Shaping a minibinder against chloroplast IF-2

The surface this binder covers is a patch of beta strands and their adjoining loops on translation initiation factor IF-2 from the chloroplasts of flowering plants. Small residues and a phenylalanine make up much of the patch, with charged side chains around it. The binder, 84 residues long, meets it with two helices and the loop between them.

The target sequence: MEGLLELAEEEVPLGSVKVRAVFSSGSGKAAGCMVTTGKVVQDCNVRVIRKGKEVYVGTLDSLRRVKETVKEVGAGLECGIGVDDFDEWEEGDIIEAFNTVKKARTLEEASATVTAALKDAGVQV

The starting binder: SHKLKVIRREIKRLIRMLRNGEYNFSIENAFWFYYFFKDSFKKLRRKIEKRGATKEEKKLIKEIEKLLKELFSLLEKLKKEANN

Here is the predicted structure of the unmutated complex.
């Protein structure tokens, strides 16, 4: 049985999102988004990339389809996204969704996923 | 009144984009923008009415209510056309 690993931040990629349109209320902005690969999930981490540069890293605050808050949106679907302490969206922004591994169980799940992907590609682990 | 003017301008912009067909998002995302505006306006209106709305603010509130109804009607029409 593998013992507990030192607590360290490790990113596990979830998906990629493109911002298609932005509207303002004067108090905040709404980003209308398309998930391009993978998925976006409630409470995941996100990073916003603009012209190849990271302009924000934080936590997803809201994930909605139309008026319904949802737990997950997959590739090919559209959604509205809000994040903590950031509303300076611009059209063309790329949102990278990921999870941060903080517990041994979470690290073990991430390791198993990588191992499974390597086996599918024919790489012996 | 500044935030009310922003909301009014942005709703008009969305309506214009939808009528002209000049948009790169789905009708589903457009409905989401509608609910974003509706919720934001509801919160702002509550704050303004609690402190006492000015004459200008009352006029803007009525205009925004009309625009939201117009936007929703347009979205329902577009949704119906997309399903046909």
């Amino acid at each position: 049985m593998e013992g507990l690993l030192e607590l360290a931040e490790e990113e596990v990629p979830l998906g990629s999102v493109k911002v298609r349109a932005v509207f303002s209320s004067g108090s905040g902005k709404a980003a209308g988004c398309m998930v391009t690969t993978g998925k976006v999930v409630q409470d995941c981490n996100v990073r916003v990339i603009r012209k190849g540069k990271e302009v924000y890293v934080g936590t997803l605050d809201s994930l909605r389809r139309v008026k319904e808050t949802v737990k997950e949106v997959g590739a090919g679907l559209e959604c509205g996204i809000g994040v903590d302490d950031f509303d300076e969206w611009e059209e063309g922004d790329i949102i990278e969704a990921f999870n941060t591994v903080k517990k041994a169980r979470t690290l073990e799940e991430a390791s198993a996923t990588v191992t499974a992907a390597l086996k599918d590609a024919g790489v012996q682990v | 009144s500044h935030k009310l003017k922003v909301i009014r301008r942005e709703i008009k912009r969305l309506i214009r984009m939808l009528r002209n067909g000049e948009y790169n998002f789905s009708i589903e995302n457009a409905f989401w923008f509608y609910y974003f505006f509706k919720d934001s306006f509801k919160k702002l209106r509550r704050k303004i009415e609690k402190r006492g709305a000015t004459k200008e603010e009352k006029k803007l509130i009525k205009e925004i209510e009309k625009l939201l109804k117009e936007l929703f009607s347009l979205l329902e029409k577009l949704k119906k056309e997309a399903n046909n």

All structures and binding outcomes here are computed, not measured. Each round makes one or two substitutions in the current lead, the best design so far, which at first is the starting binder.

Is predicted binding worse or better with V6L and F33T? Far worse. In the binder's first helix, V6 rests against target S24 and G26, while F33, in the second helix, lies across target A21, F23, A30 and G32. The variant cannot be placed reliably. Threonine is probably too small and polar to replace that ring, though V6L may share the blame.

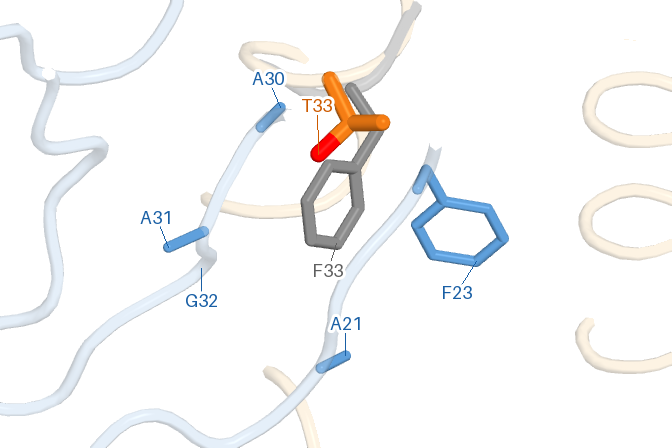
F33T, overlaid on the earlier design's pose near target A21, F23, A30 and G32, with the old side chain gray, the new one orange and target residues blue. The close-ups each come from a single predicted structure, whose polar contacts are dashed; the text counts only contacts that most of the models share.

What does F36N do to predicted affinity? It reduces it sharply. The binder's F36, a turn beyond F33, covers target S24, S25, K29 and A30, and with asparagine there no dependable binding position emerges. This substitution comes alone, so the loss belongs to it: the spot seems to need a large nonpolar side chain.

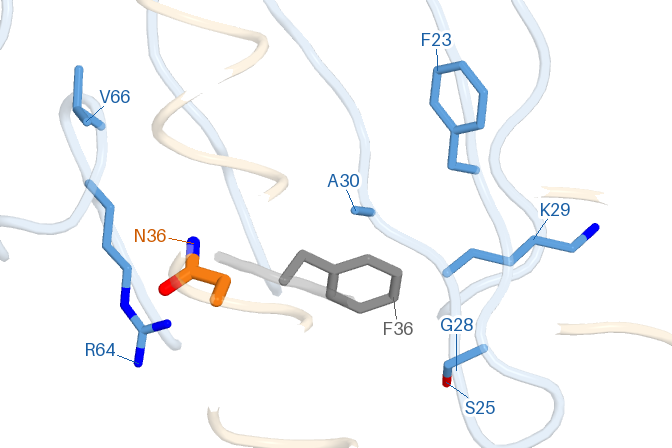
F36N, overlaid on the earlier design's pose near target S25, K29 and A30.

Do V6I and Y35W hurt or help modelled binding? They hurt badly. The binder's V6 sits by target S24 and G26, and its Y35 leans on target V66 and K67. Both replacements add bulk, and the docking becomes uncertain. Crowding is plausible, but it could be at either site.

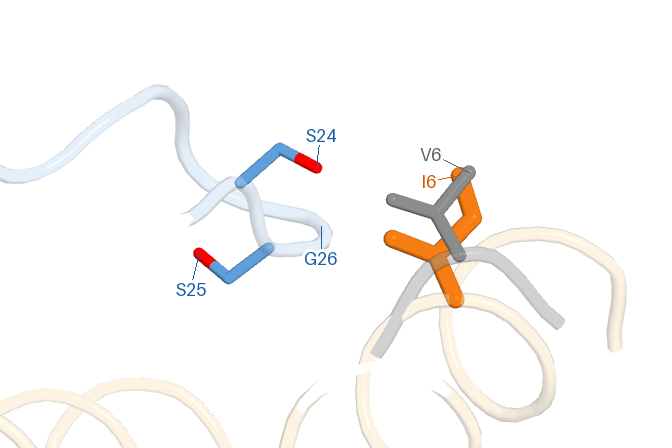
V6I beside target S24, S25 and G26.

Do H2R and W32F strengthen binding? Yes, the prediction improves, and this variant becomes the current lead. Binder position 2 has no steady target contact before or after. At 32, in the second helix, phenylalanine keeps tryptophan's contacts with target A30, R64, V66 and G80 but gives up A31, and the binder's F25 loses touch with target F23. The smaller ring may settle more comfortably, although the contacts show no obvious gain and H2R could contribute.

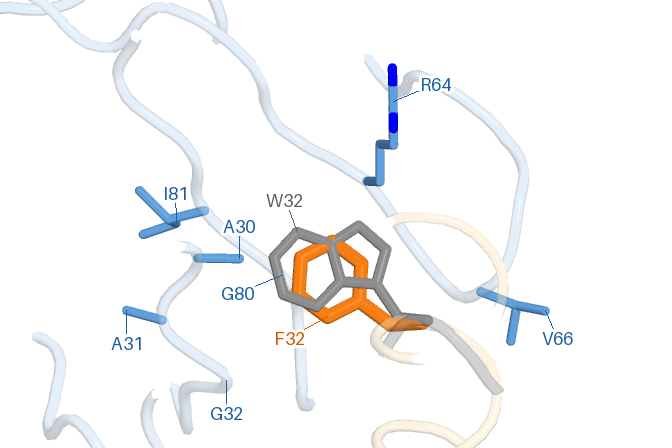
W32F among target A30, A31, R64, V66 and G80.

Is the variant with E28R and F33Y expected to bind less or more tightly than the current lead? Much less tightly. The binder's E28, early in the second helix, forms a salt bridge with target R65 and touches V66, so arginine would bring like charges together. Tyrosine at 33 would push a hydroxyl into the largely nonpolar patch around target A21 and F23. Either could explain why no convincing complex forms.

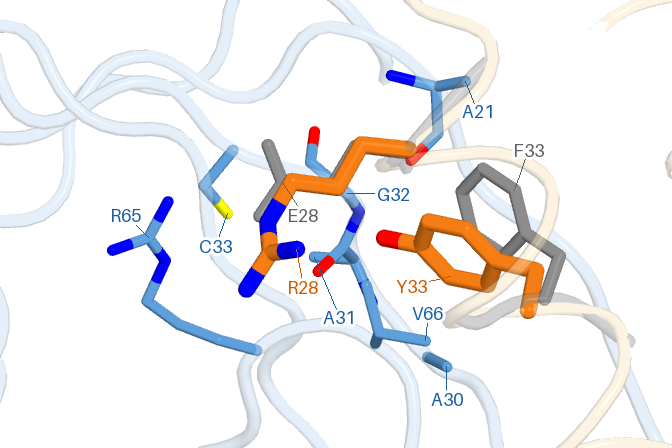
F33Y and E28R, overlaid on the earlier design's pose near target A21, G32, R65 and V66.

With E10M and N24Y, is modelled binding worse or better? Much worse. The binder's E10, in the first helix, touches target F23 and S24 and hydrogen-bonds to the S24 backbone; methionine keeps only the F23 contact. In the binder's loop, N24 hydrogen-bonds with the backbone of target R20, whereas tyrosine just grazes that residue. Losing polar anchors at both sites probably accounts for the drop.

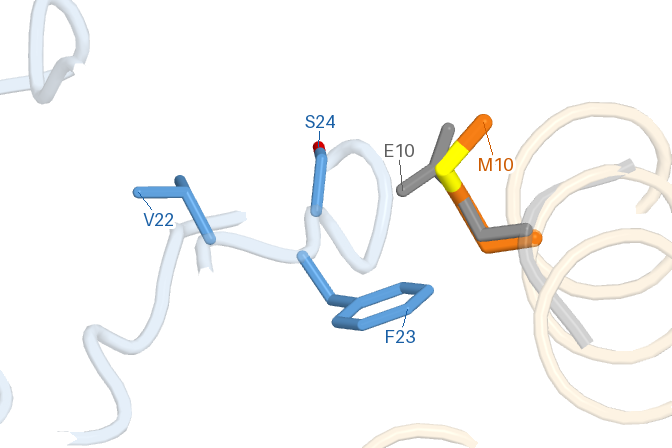
E10M next to target V22, F23 and S24.

How do F36L and D39E affect predicted affinity? They lower it greatly, leaving no trustworthy arrangement of the pair. Leucine is nonpolar but lacks the flat face that the binder's F36 lays over target S24, S25, K29 and A30. Further along the helix, D39 has a salt bridge with target R64, which the longer glutamate might disturb. Even conservative changes can be costly, though these two cannot be separated.

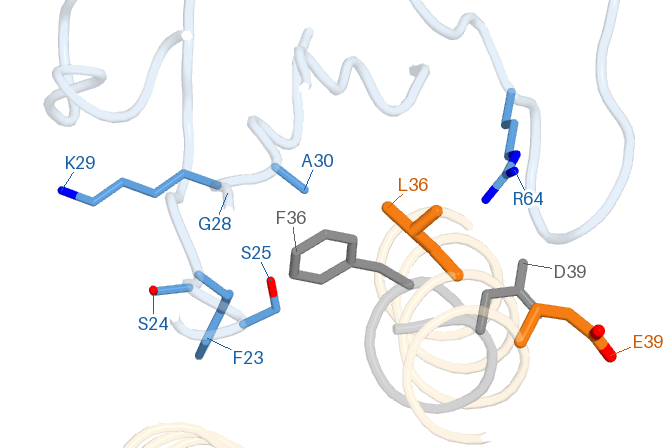
F36L and D39E, overlaid on the earlier design's pose near target S25, A30 and R64.

Are K3Y and F32P predicted to hurt or help? They hurt severely. The binder's K3 touches the target loop at G26 and S27, and its F32 sits among target A30, R64, V66 and G80. The variant finds no reliable seat. Proline is the likelier culprit, since it removes the ring and tends to break a helix.

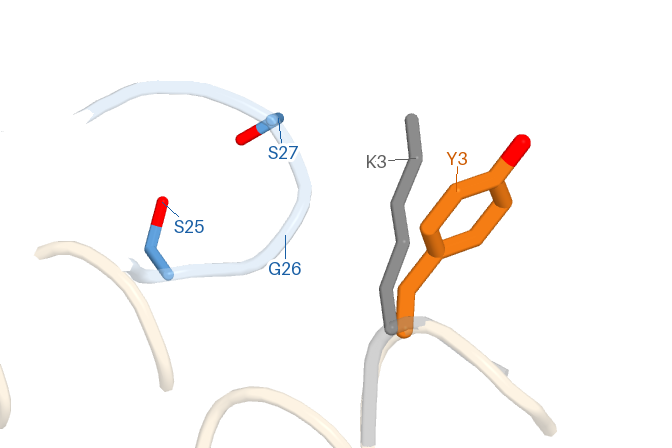
K3Y, overlaid on the earlier design's pose near target S25, G26 and S27.

Does the pair E28Y and F33M strengthen binding? No, predicted binding gets far weaker, and the binder's placement is unresolved. Tyrosine at binder position 28 cannot form the salt bridge to target R65. Methionine at 33 stays nonpolar but may be too flexible to stand in for a ring over target A21, F23, A31 and G32.

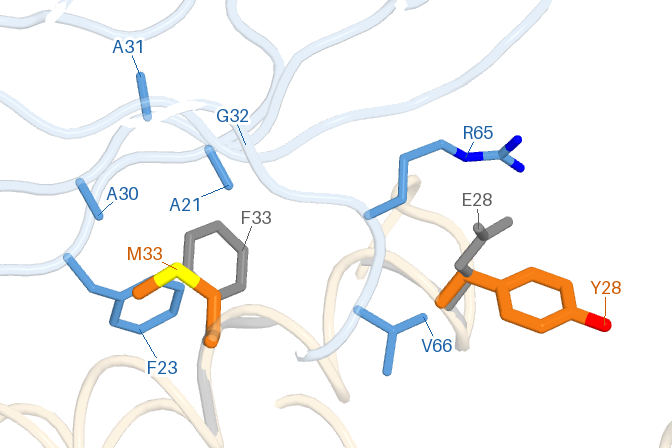
F33M and E28Y, overlaid on the earlier design's pose near target A21, F23, R65 and V66.

With R13E and N24D, does the binder hold on less or more tightly? More tightly, by prediction, and both substitutions join the current lead. The binder's R13, in the first helix, hydrogen-bonds to the backbone of target V22 and touches F23; glutamate only brushes F23. D24 keeps a backbone hydrogen bond to target R20 and rests against it, while binder F32 and D39 lose their contacts with target R64. These contacts do not explain the gain, though added negative charge near R20 may be favorable.

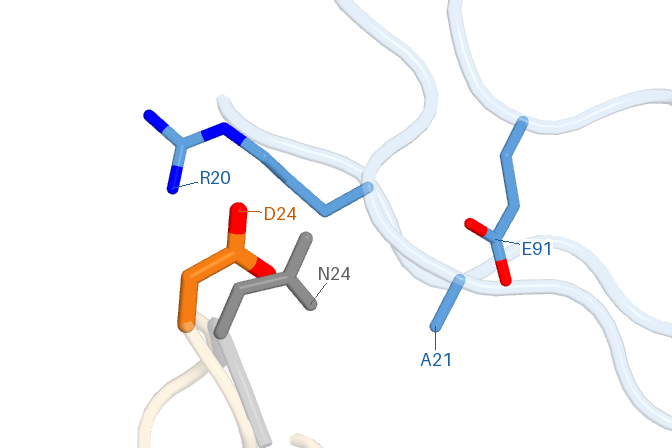
N24D with target R20, A21 and E91.

Is computed binding worse or better with I7Y and Y35A? Worse, by a wide margin. In the binder's first helix, tyrosine at 7 keeps isoleucine's contact with target S25 and adds a hydrogen bond to its backbone, and binder F32 regains target R64. But alanine at 35 reaches only target K67, losing V66. Uncovering that nonpolar valine may cost more than the new contacts repay.

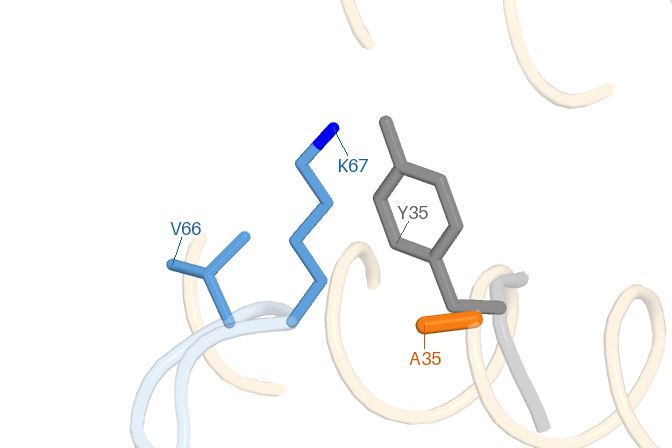
Y35A facing target V66 and K67.

What do F32I and F36L do to expected affinity? They cut it steeply. The binder loses two rings a helical turn apart, one over target A30, V66 and G80, the other over S24, S25, K29 and A30, and no credible docking remains. Branched aliphatic side chains may fit this surface poorly, although F36L also appears in an earlier losing pair and could be enough by itself.

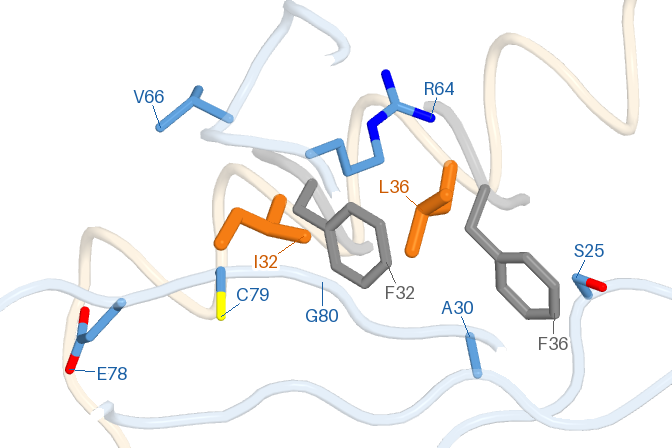
F32I and F36L near target S25, A30, V66 and G80.

Do F32M and Y35I hurt or help in the prediction? They hurt a great deal. Methionine at binder position 32 keeps target G80 but loses A30 and V66. Isoleucine at 35 loses target K67 and scarcely reaches V66, and the binder's N29 drops a hydrogen bond to the backbone of target C33. With both rings gone, V66 is left almost bare, a likely source of the damage.

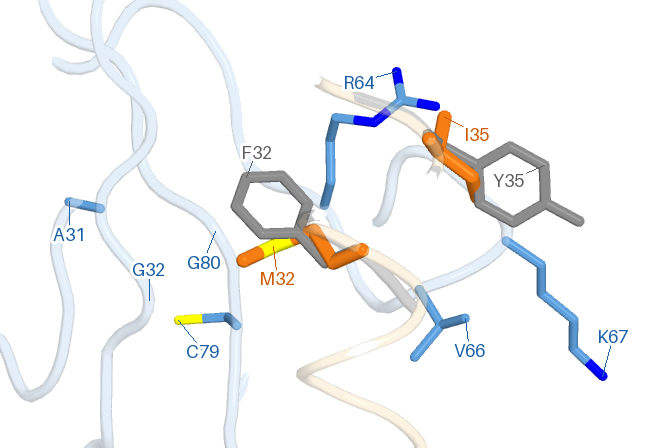
F32M and Y35I near target R64, V66, K67 and G80.

Does N29L strengthen binding? Yes, modelled binding is stronger, and this variant takes over as the current lead. The binder's N29, in the second helix, touches target G32 and E78 and hydrogen-bonds to the C33 backbone. Leucine gives up that bond, keeps both contacts and adds target C79. Meanwhile binder F32 regains target R64, and binder F33 loses target A31. Since this substitution comes alone, it suggests that nonpolar packing is worth more here than the hydrogen bond.

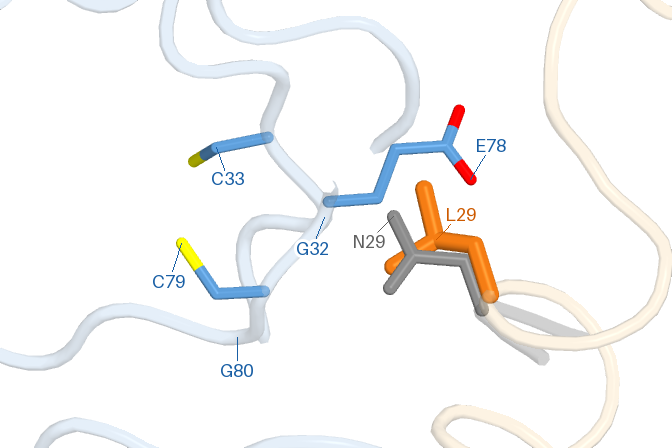
N29L against target G32, C33, E78, C79 and G80.

Should the L14F and S26G variant bind less or more tightly than the current lead? About equally, in the prediction, so it is not kept. Binder position 14, in the first helix, touches target F23 as either leucine or phenylalanine. In the binder's loop, glycine at 26 loses serine's side-chain hydrogen bond to target E78 but keeps the backbone one. Binder L29 gains a backbone bond to that same glutamate and binder F36 reaches target F23, which may offset the loss.

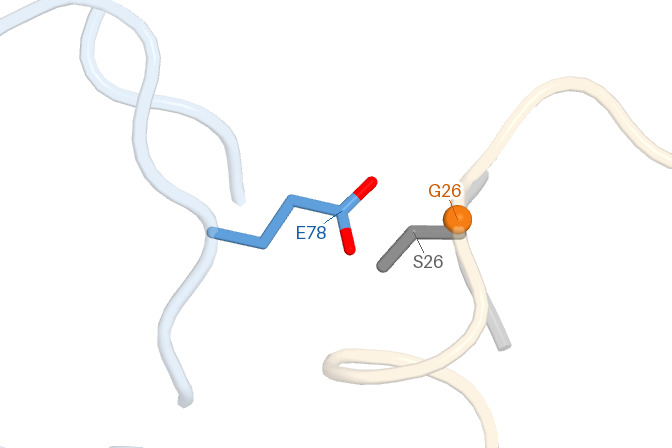
S26G beside target E78.

Is predicted binding worse or better with K3R? Neither, and the lysine stays. Both side chains, near the start of the binder's first helix, touch target G26. Swapping one long, positively charged residue for another seems to matter little at this edge.

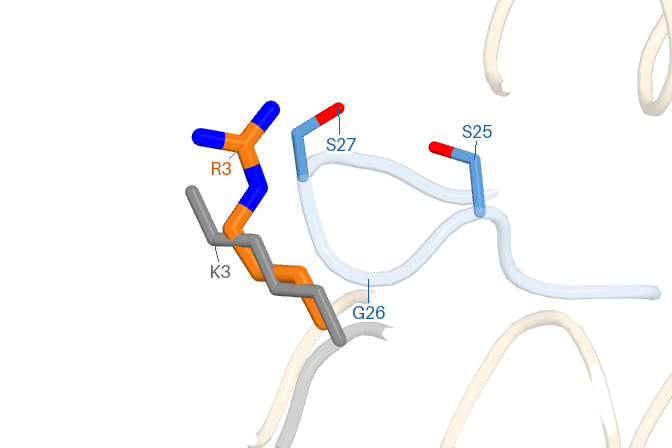
K3R beside target S25, G26 and S27.

What happens to computed affinity with D24S and F37Y? It falls a long way. The binder's D24 only skims target R20 in the current lead, and serine makes a backbone hydrogen bond there. Tyrosine at 37, in the second helix, keeps phenylalanine's contact with target F23, reaches S24 and S25, and bonds to the S24 backbone. However, binder E10 loses its own bond to that backbone and its contact with F23, and binder L29 loses target C79. The new hydroxyl may displace E10, though removing the charge at 24 could also matter.

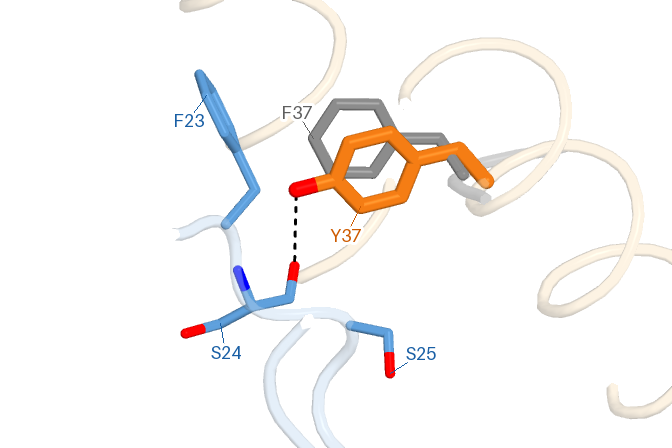
F37Y near target F23, S24 and S25.

Do S26R and F32Y hurt or help expected binding? Neither, so the current lead stands. Arginine at binder position 26 keeps the backbone hydrogen bond to target E78, trades serine's side-chain bond for a packing contact, and bonds to the backbone of target G76. Tyrosine at 32 touches the same target residues as phenylalanine: A30, R64, V66 and G80. That site appears to have room for a hydroxyl.

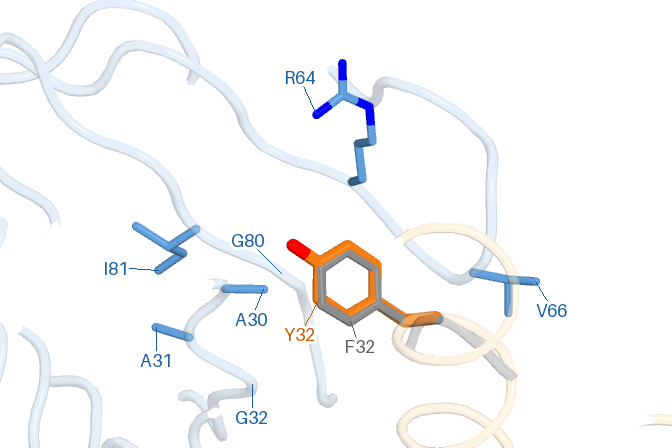
F32Y among target A30, R64, V66 and G80.

The best design overall carries H2R, R13E, N24D, N29L and W32F. It is predicted to bind far better than the starting binder, and its interface is modelled with confidence.

Its sequence: SRKLKVIRREIKELIRMLRNGEYDFSIELAFFFYYFFKDSFKKLRRKIEKRGATKEEKKLIKEIEKLLKELFSLLEKLKKEANN

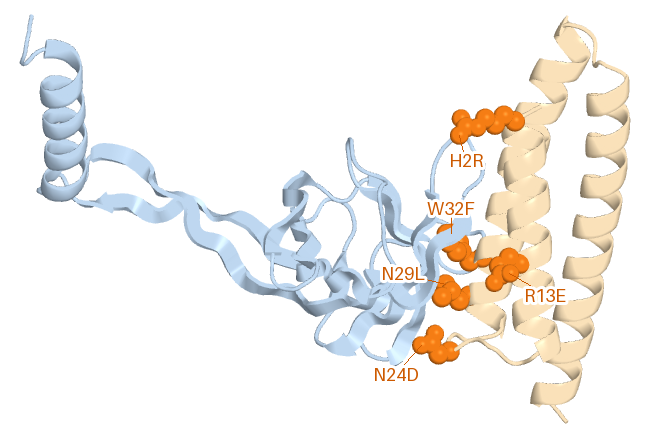
The whole final complex, with the target pale blue, the binder pale orange and side chains that differ from the start as orange spheres.

For this target, the predictions favor a second helix that presents aromatic rings to the strands. They favor phenylalanine at binder position 36 over target S24, S25, K29 and A30, phenylalanine at 33 over target A21, F23 and G32, a six-membered ring at 32 and tyrosine at 35 around target V66, and leucine at 29 against target G32, E78 and C79. Only the preferences at 29 and 36 come from lone substitutions; the others are inferred from pairs.

Around this core, the favored design surrounds target F23 with the nonpolar binder residues L14, M17 and F37, and rests V6 and I7 by target S24 to G26. Binder E10 hydrogen-bonds to the backbone of target S24, and the backbone at binder position 26 bonds to target E78 with any of the side chains tried. Acidic residues at binder positions 13 and 24 are favored as a pair, and position 3 takes lysine or arginine.

The predictions argue against replacing the rings at 32, 33, 35 and 36 with small, polar or aliphatic side chains, and against disturbing E10. They also suggest caution with larger residues at 6, 7 and 35, extra hydroxyls at 33 and 37, and the loss of glutamate at 28 near target R65, though each of those is tested only alongside another substitution.